The target was a response regulator receiver domain-containing protein from Desulfocapsaceae.

Target sequence: MKKLLYIEDNEAIRDLVRLILARRNDIEMFEAETGSEGIHLAFTIAPDIILVDITLPDMTGNEVLKQLREQVKTATIPAIAISGNGIDDTRHSSPGFDAYLEKPVNITSIYTTIDSLLS

Starting nanobody, numbered sequentially along the chain: QVQLVESGGGLVQPGGSLRLSCAASGIIFEDNLKGWYRQAPGKQRELVARSIYPDFTDYADSVKGRFTISRDNDKSTVYLQMNSLKPEDTAVYYCNIIVYDEKKQTYEESWGQGTQVTVSS

Modelled complex:
Amino acid sequence: MKKLLYIEDNEAIRDLVRLILARRNDIEMFEAETGSEGIHLAFTIAPDIILVDITLPDMTGNEVLKQLREQVKTATIPAIAISGNGIDDTRHSSPGFDAYLEKPVNITSIYTTIDSLLS
Amino acid sequence: QVQLVESGGGLVQPGGSLRLSCAASGIIFEDNLKGWYRQAPGKQRELVARSIYPDFTDYADSVKGRFTISRDNDKSTVYLQMNSLKPEDTAVYYCNIIVYDEKKQTYEESWGQGTQVTVSS
């Protein structure tokens, strides 16, 4: 059982992603609604992978990544960025993520990206 | 702007069937999370069924095997086929679609105004 942390303030997309990932018996999903909550929960549960929305109510996803990388316990956790912007634009403006996904979300892309990073 | 119109509700005897329809306008329909919720008097609104695609569909335990969610993408319509209806299925049924708004770059919920289903002898 792999632990996935999804950091996203929008309940609608969390519902969507929850239904998408419910088909995966190998993944247990955890959710955070703010960057601060996500960082705290990442430290507490030590997830195997983190999915981070770039736009959060209290900070950017880039700041979330920065803080995760500053703590030994969370520094090596693979992190995926999700944004309404195109992948190349997000990679430029928010560098350092292990992978990038764009909105609207695509089931195949989410599965493929997760599997690639969990190897 | 997104508009959702439910229809198909009514009065039915226990064991009967109804088909609810929800016609959607103002969206590109196919890939959105579509759902049916219900609210009985004095109770909280609860999930009945939701689906992105047939393979990504979820039902409340109380309706599994009796209710089926489906869609017609050409008509931008989601359906709820309700069989073997029971008095406890009496509620206002609401259509819900989660839509990505390209301008706001965010997902938003859209709700219909509801259709009454009454199951009584």
């Amino acid at each position: 059982m792999k632990k996935l942390l999804y950091i996203e303030d929008n309940e609608a997309i969390r519902d969507l992603v929850r239904l998408i990932l419910a088909r995966r018996n190998d993944i247990e999903m955890f959710e955070a609604e703010t960057g601060s909550e996500g960082i705290h929960l990442a430290f507490t549960i030590a997830p195997d992978i983190i999915l981070v929305d770039i736009t959060l109510p209290d900070m950017t996803g880039n700041e979330v990544l920065k803080q995760l990388r500053e703590q030994v316990k969370t520094a090596t956790i693979p992190a995926i960025a999700i944004s309404g912007n195109g992948i190349d634009d997000t990679r430029h403006s928010s560098p350092g993520f292990d992978a990038y996904l764009e909105k609207p979300v695509n089931i195949t892309s989410i599965y493929t990206t997760i599997d690639s990073l969990l190897s | 702007q997104v508009q959702l119109v439910e229809s198909g509700g009514g009065l039915v005897q226990p064991g009967g069937s109804l088909r609810l329809s929800c016609a959607a306008s103002g969206i590109i329909f196919e890939d959105n999370l579509k759902g049916w919720y219900r609210q009985a008097p004095g109770k909280q609104r609860e999930l009945v069924a939701r689906s992105i695609y047939p393979d990504f569909t979820d039902y409340a335990d109380s309706v599994k095997g009796r209710f089926t969610i489906s869609r017609d993408n050409d008509k931008s319509t989601v359906y709820l086929q309700m069989n073997s209806l029971k008095p406890e299925d009496t509620a206002v049924y609401y259509c819900n679609i989660i839509v990505y708004d390209e301008k706001k770059q965010t997902y938003e919920e859209s709700w219909g105004q509801g259709t009454q289903v009454t199951v009584s002898s």

All structures and binding outcomes described here came from computational prediction and were not measured.

## Mutant 1

Against the starting design, F56→M/I98→D lost heavily on predicted affinity. The binder's F56, in CDR2, had lain against the target's I20, R23, I107 and Y111, while I98, in CDR3, had met the target's A12. The mutant could not be placed reliably. Losing an aromatic ring and putting a charge beside a nonpolar residue were both plausible costs.

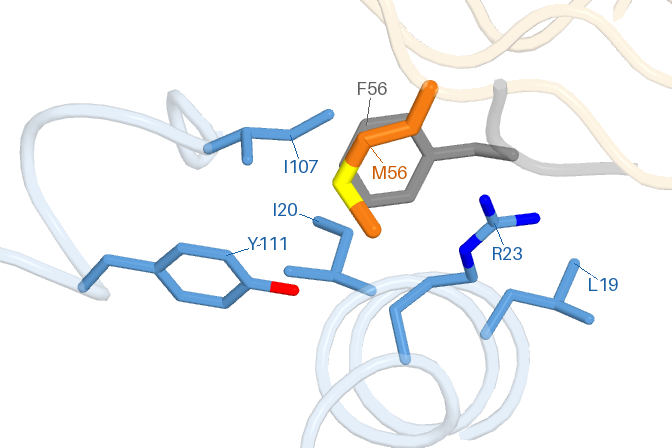
F56→M near the target's I20, R23, I107 and Y111, with the old side chain gray, the new one orange and target residues blue. Throughout, dashed lines are the polar contacts of just the one model drawn; the text follows the consensus of the predictions, so the two can differ.

## Mutant 2

S51→A/Y100→N was classed as strongly affinity-reducing in the prediction. In CDR2, S51 had only grazed the target's L19, whereas Y100 in CDR3 had rested on the target's K103 and P104. No dependable pose emerged. Asparagine offers little surface for covering a proline ring and a lysine's hydrocarbon stem, making it the likelier cause.

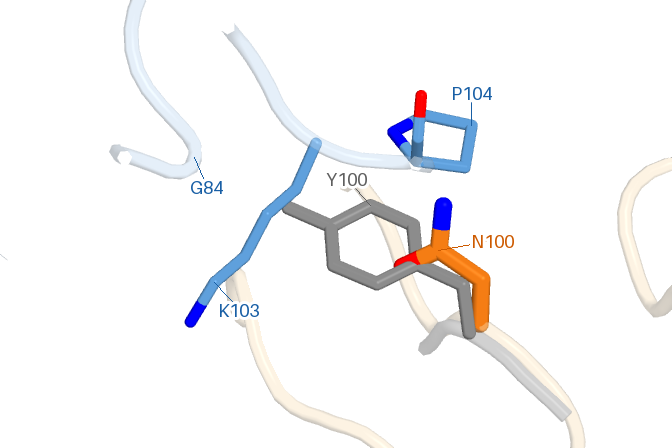
Y100→N, laid onto the earlier pose, beside the target's G84, K103 and P104.

## Mutant 3

Following F56→P/Y100→D/Q105→D, the binder was predicted to bind much more weakly. Besides removing two interface rings, this shortened Q105 in CDR3, which had hydrogen-bonded to the target's G84 backbone and N85. With no trustworthy pose, the loss could not be divided among the substitutions.

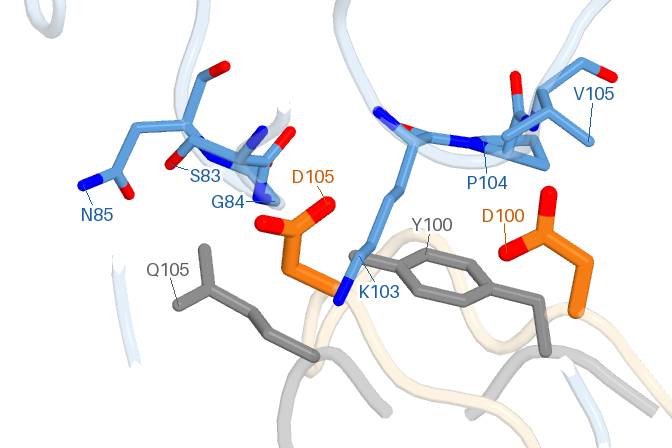
Q105→D/Y100→D, laid onto the earlier pose, near the target's G84, N85, K103 and P104.

## Mutant 4

Against the running best, still the starting design, R50→L/T106→P lost badly on modelled affinity. R50 in CDR2 had sat near the target's like-charged R18, and T106 in CDR3 had hydrogen-bonded to the target's N10. The mutant's placement was uncertain. Any relief from repulsion may have been outweighed by proline, which restricts a loop and has no hydrogen bond donor.

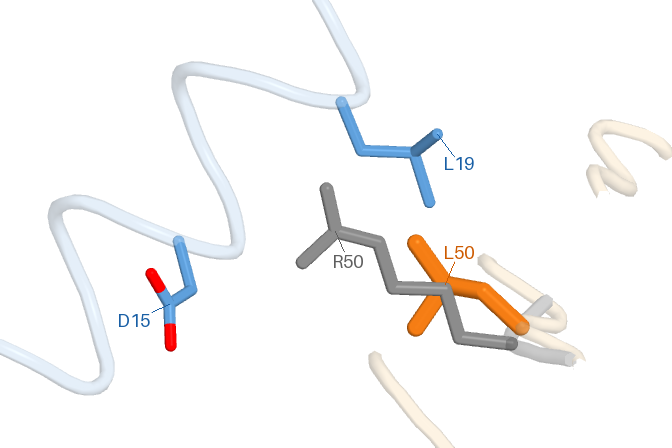
R50→L, laid onto the earlier pose, near the target's D15 and L19.

## Mutant 5

For D55→E/E109→S, the computed classification was affinity-enhancing. E109 in CDR3 had been close to the target's D15, and the neutral serine removed that acidic pairing while just brushing the target's A12. In CDR2, the backbone of D55 had hydrogen-bonded to the target's R23, which E55 only skimmed in this model. Reduced repulsion was a reasonable, though untested, explanation. This mutant became the running best.

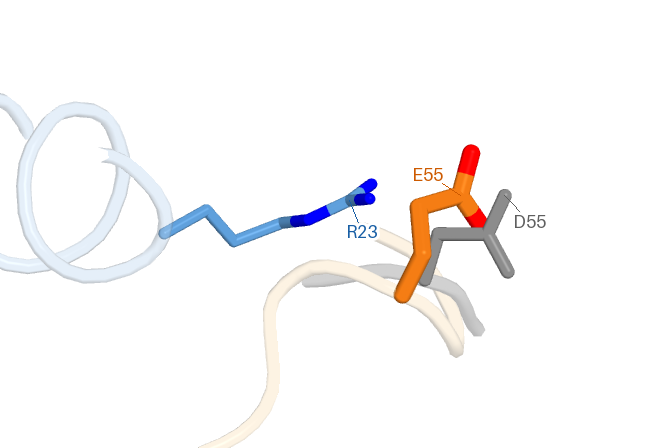
D55→E beside the target's R23.

## Mutant 6

With T57→S/D58→S/I98→M, the binder was expected to bind far more weakly. CDR2 positions 57 and 58 stayed in faint contact with the target's L19. M98 reached the target's L16 as well as A12, but the binder's L33, in CDR1, lost contact with the target's D15. These modest shifts did not explain so large a drop.

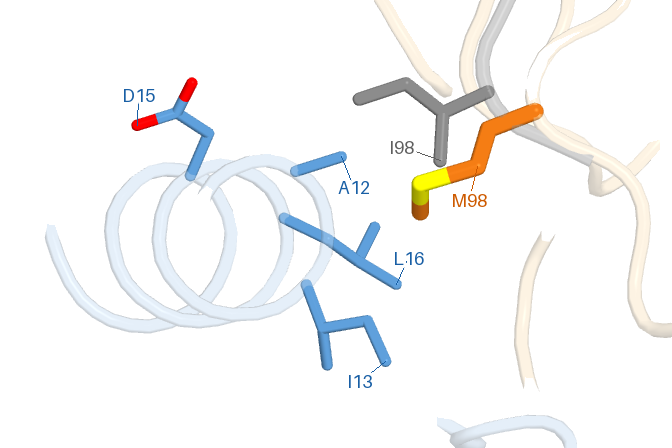
I98→M among the target's A12, I13, D15 and L16.

## Mutant 7

Against the running best, D101→N/T106→E won on predicted affinity. Position 101 in CDR3 made no lasting target contact with either residue. T106 had only grazed the target's N10 in the running best, whereas the longer E106 hydrogen-bonded to it, despite approaching the target's acidic E8. That bond may have helped, although N101 could have acted indirectly. Both substitutions were carried forward.

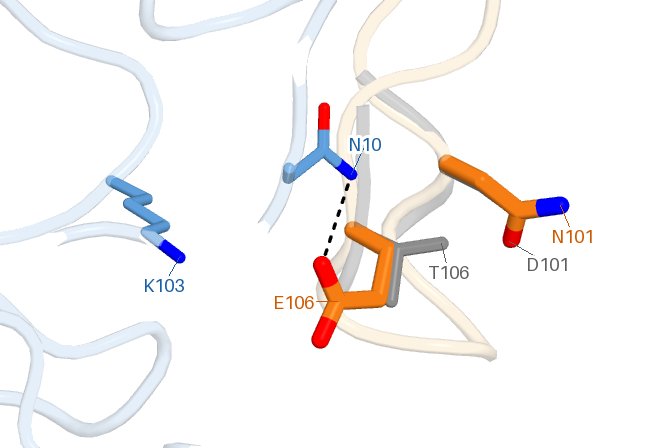
T106→E/D101→N, shown with the target's N10 and K103.

## Mutant 8

F56→R/Q105→T was predicted to be severely affinity-reducing. R56 lay along the target's L19, A22 and R23, abandoning I20 and I107, which phenylalanine had covered. The target's I107 also lost the binder's Y53, though it gained I52. T105 still touched the target's G84 but lacked glutamine's hydrogen bonds there and to N85. Poorer hydrophobic cover and shorter polar reach probably both counted.

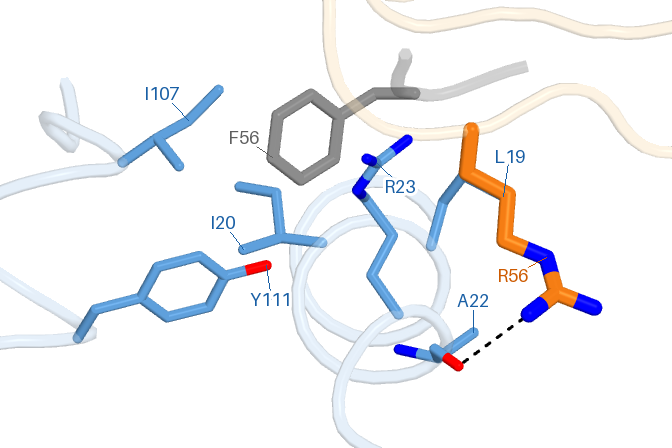
F56→R near the target's L19, I20, A22, R23 and I107.

## Mutant 9

Following D31→N/E55→D/T57→I, the binder bound more weakly in the prediction. Position 31 in CDR1 remained without steady contact. E55 bonded to the target's R23 through its backbone in the running best, and D55 did likewise. I57 gave up threonine's light touch on the target's L19 and R23, and the binder's Y53 left the target's I107, suggesting a small shift of CDR2.

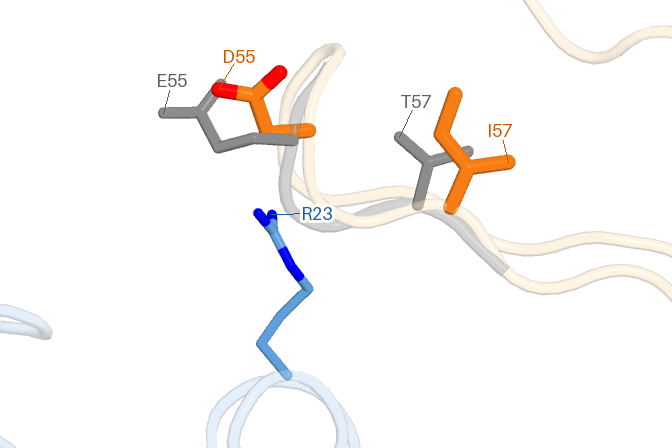
E55→D/T57→I near the target's R23.

## Mutant 10

Against the running best, I52→L/Y100→F roughly tied on computed affinity and was not kept. In CDR2, L52 retained the target's L16 and I20 and exchanged L19 for I107, while the binder's L33 took up L19. F100 still covered the target's K103 and P104, suggesting that the ring mattered more than the hydroxyl, although the binder's Q105 lost its hydrogen bonds to the target's G84 and N85.

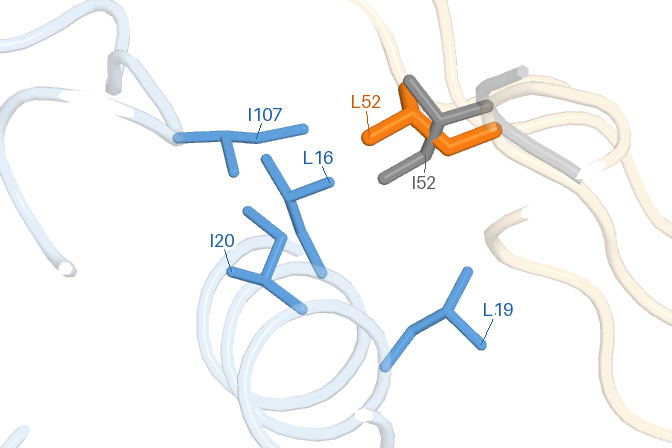
I52→L among the target's L16, L19, I20 and I107.

## Mutant 11

E55→S/T57→L came out as affinity-reducing in the model. S55 preserved the backbone bond to the target's R23, L57 grazed only the target's L19, and the binder's D58 settled against that leucine. Serine gave up a negative charge near an arginine, a possible cost, but the contacts offered no clear explanation.

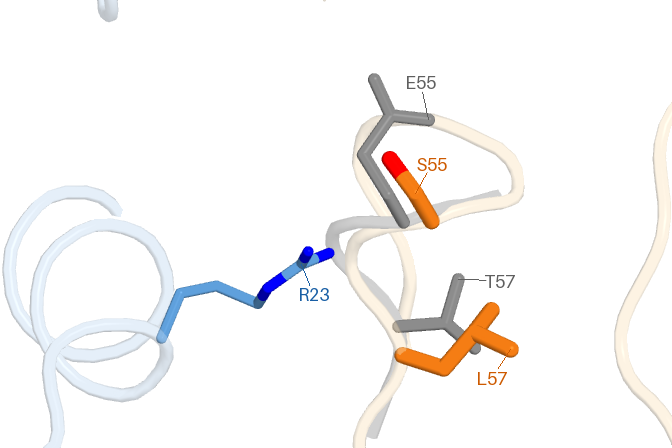
E55→S/T57→L near the target's R23.

## Mutant 12

After Y53→H/E106→D/Y107→T, the binder was predicted to bind much more weakly. Y107 in CDR3 had spanned the target's I13, L16, K103 and P104 and hydrogen-bonded to the V105 backbone. Threonine kept only the I13 contact and its own backbone bond to the target's N10. H53 also loosened tyrosine's hold on the target's I107. D106 gained a salt bridge with the target's K103, which apparently could not offset the lost aromatic packing.

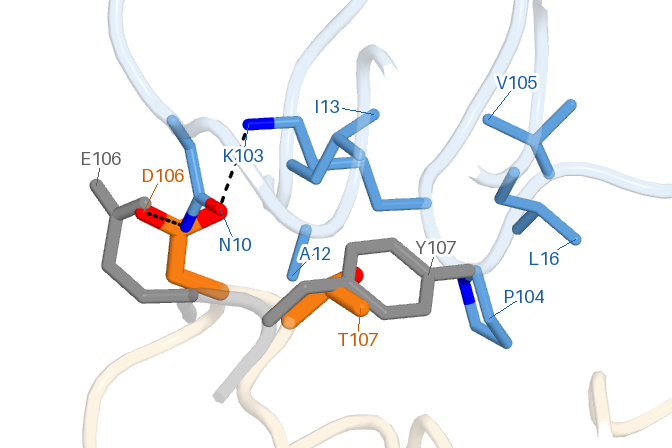
Y107→T/E106→D near the target's N10, I13, L16, K103, P104 and V105.

## Mutant 13

Against the running best, I52→L/T57→I lost on expected affinity. L52 again traded the target's L19 for I107, and I57 again made no steady contact. The binder's L33 and Y107 picked up the target's L19 and A12, respectively. Since L52 had appeared in a tie, suspicion fell on I57, though neither was tested alone.

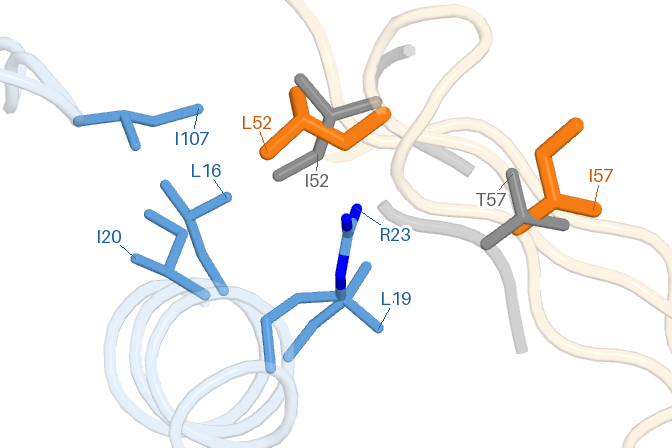
I52→L/T57→I near the target's L16, L19, I20, R23 and I107.

## Mutant 14

E55→R/D58→N/Y100→W was modelled as strongly affinity-reducing. R55 kept the backbone bond but brought a positive charge up to the target's R23, and N58 remained marginal at the target's L19. W100 extended onto the target's G84, while the binder's Q105 lost its bonds to G84 and N85. Those bonds had also vanished in the tied mutant 10, so repulsion or tryptophan's bulk seemed likelier causes.

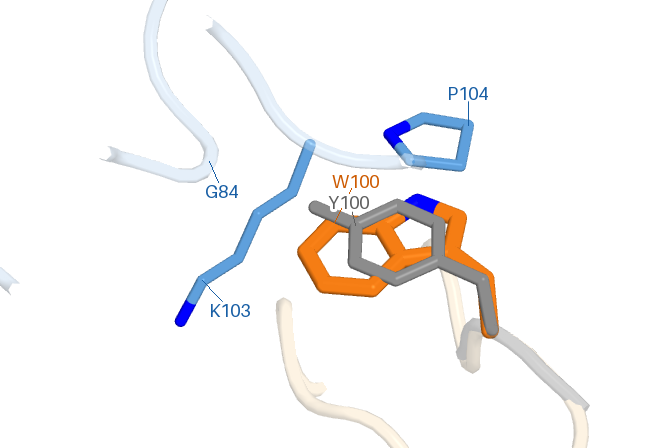
Y100→W against the target's G84, K103 and P104.

## Mutant 15

Following S51→Y/Y100→E, the binder was computed to bind far more weakly. Glutamate might have paired with the target's K103, but it removed the ring that had covered that lysine and P104. Tyrosine added bulk where serine had scarcely met the target's L19. No reliable complex was obtained to distinguish these effects.

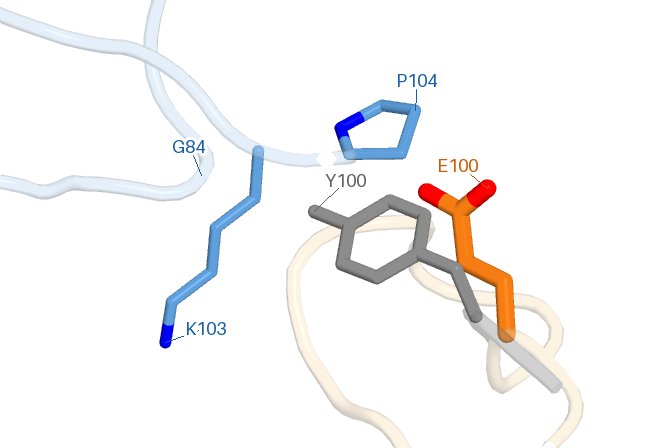
Y100→E, laid onto the earlier pose, near the target's G84, K103 and P104.

## Mutant 16

Against the running best, S51→F/I98→F/Y100→W lost by a wide margin on predicted affinity. All three side chains grew, at positions that had faced the target's L19, A12 and K103/P104, respectively. Crowding or a distorted nanobody was conceivable, but the pose was too uncertain to tell.

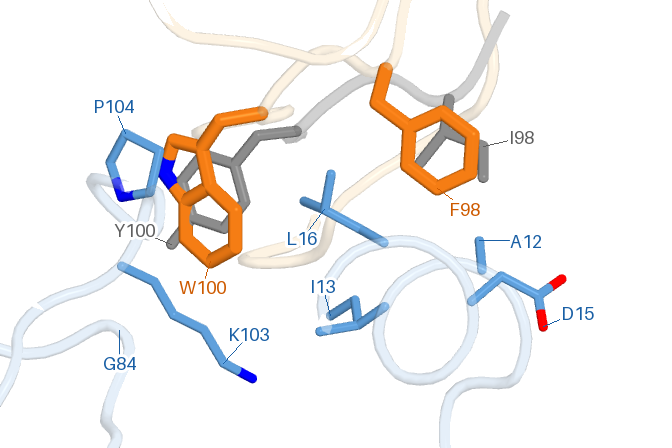
Y100→W/I98→F near the target's A12, L16, K103 and P104.

## Mutant 17

For N32→A/I52→L/Q105→R, the predicted classification was affinity-enhancing. Position 32 in CDR1 had no steady contact before or after, and L52 held the target's L16 and I20 while releasing L19. R105 still lay on the target's G84 and bonded to N85, but lost the G84 backbone bond. The target's K103 passed from the binder's Y107 to E106, and Y107 gained packing with the target's V105. This resettling of CDR3 may have helped, but no substitution could be credited alone. All three were kept.

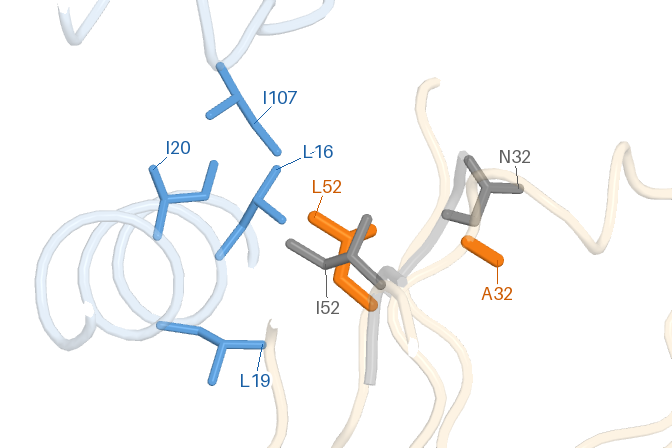
I52→L/N32→A, shown with the target's L16, L19, I20 and I107.

## The final design

Mutant 17 was the best overall, with a confidently modelled interface and far better predicted binding than the start. It carried N32→A/I52→L/D55→E/D101→N/Q105→R/T106→E/E109→S.

Final sequence: QVQLVESGGGLVQPGGSLRLSCAASGIIFEDALKGWYRQAPGKQRELVARSLYPEFTDYADSVKGRFTISRDNDKSTVYLQMNSLKPEDTAVYYCNIIVYNEKKREYESSWGQGTQVTVSS

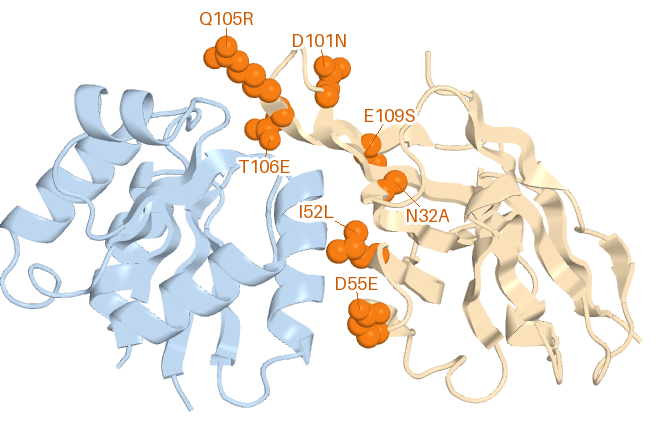
The whole final complex, with the target pale blue, the binder pale orange and side chains that differ from the start as orange spheres.

## What the target wanted

The predictions favored hydrophobic cover of the target's helical L16, L19, I20 and I107, supplied by the binder's L33, leucine or isoleucine at 52, and aromatic Y53 and F56. In CDR3, they favored I98 against the target's A12, tyrosine or phenylalanine at 100 over K103 and P104, and Y107 across I13, L16, P104 and V105.

Around this core, they favored long polar side chains on the binder: glutamine or arginine at 105 for the target's N85, glutamate at 55 near R23, and glutamate at 106, which finally formed a salt bridge with K103 despite nearby E8 and D53. By the target's D15, the best design had a neutral S109 and a salt bridge from R50.

The predictions disfavored mutants that removed the binder's interface rings, put tryptophan at 100, placed arginine beside the target's R23, introduced proline, or replaced S51, T57 or I98. Because substitutions always came in groups, these preferences remained inferences.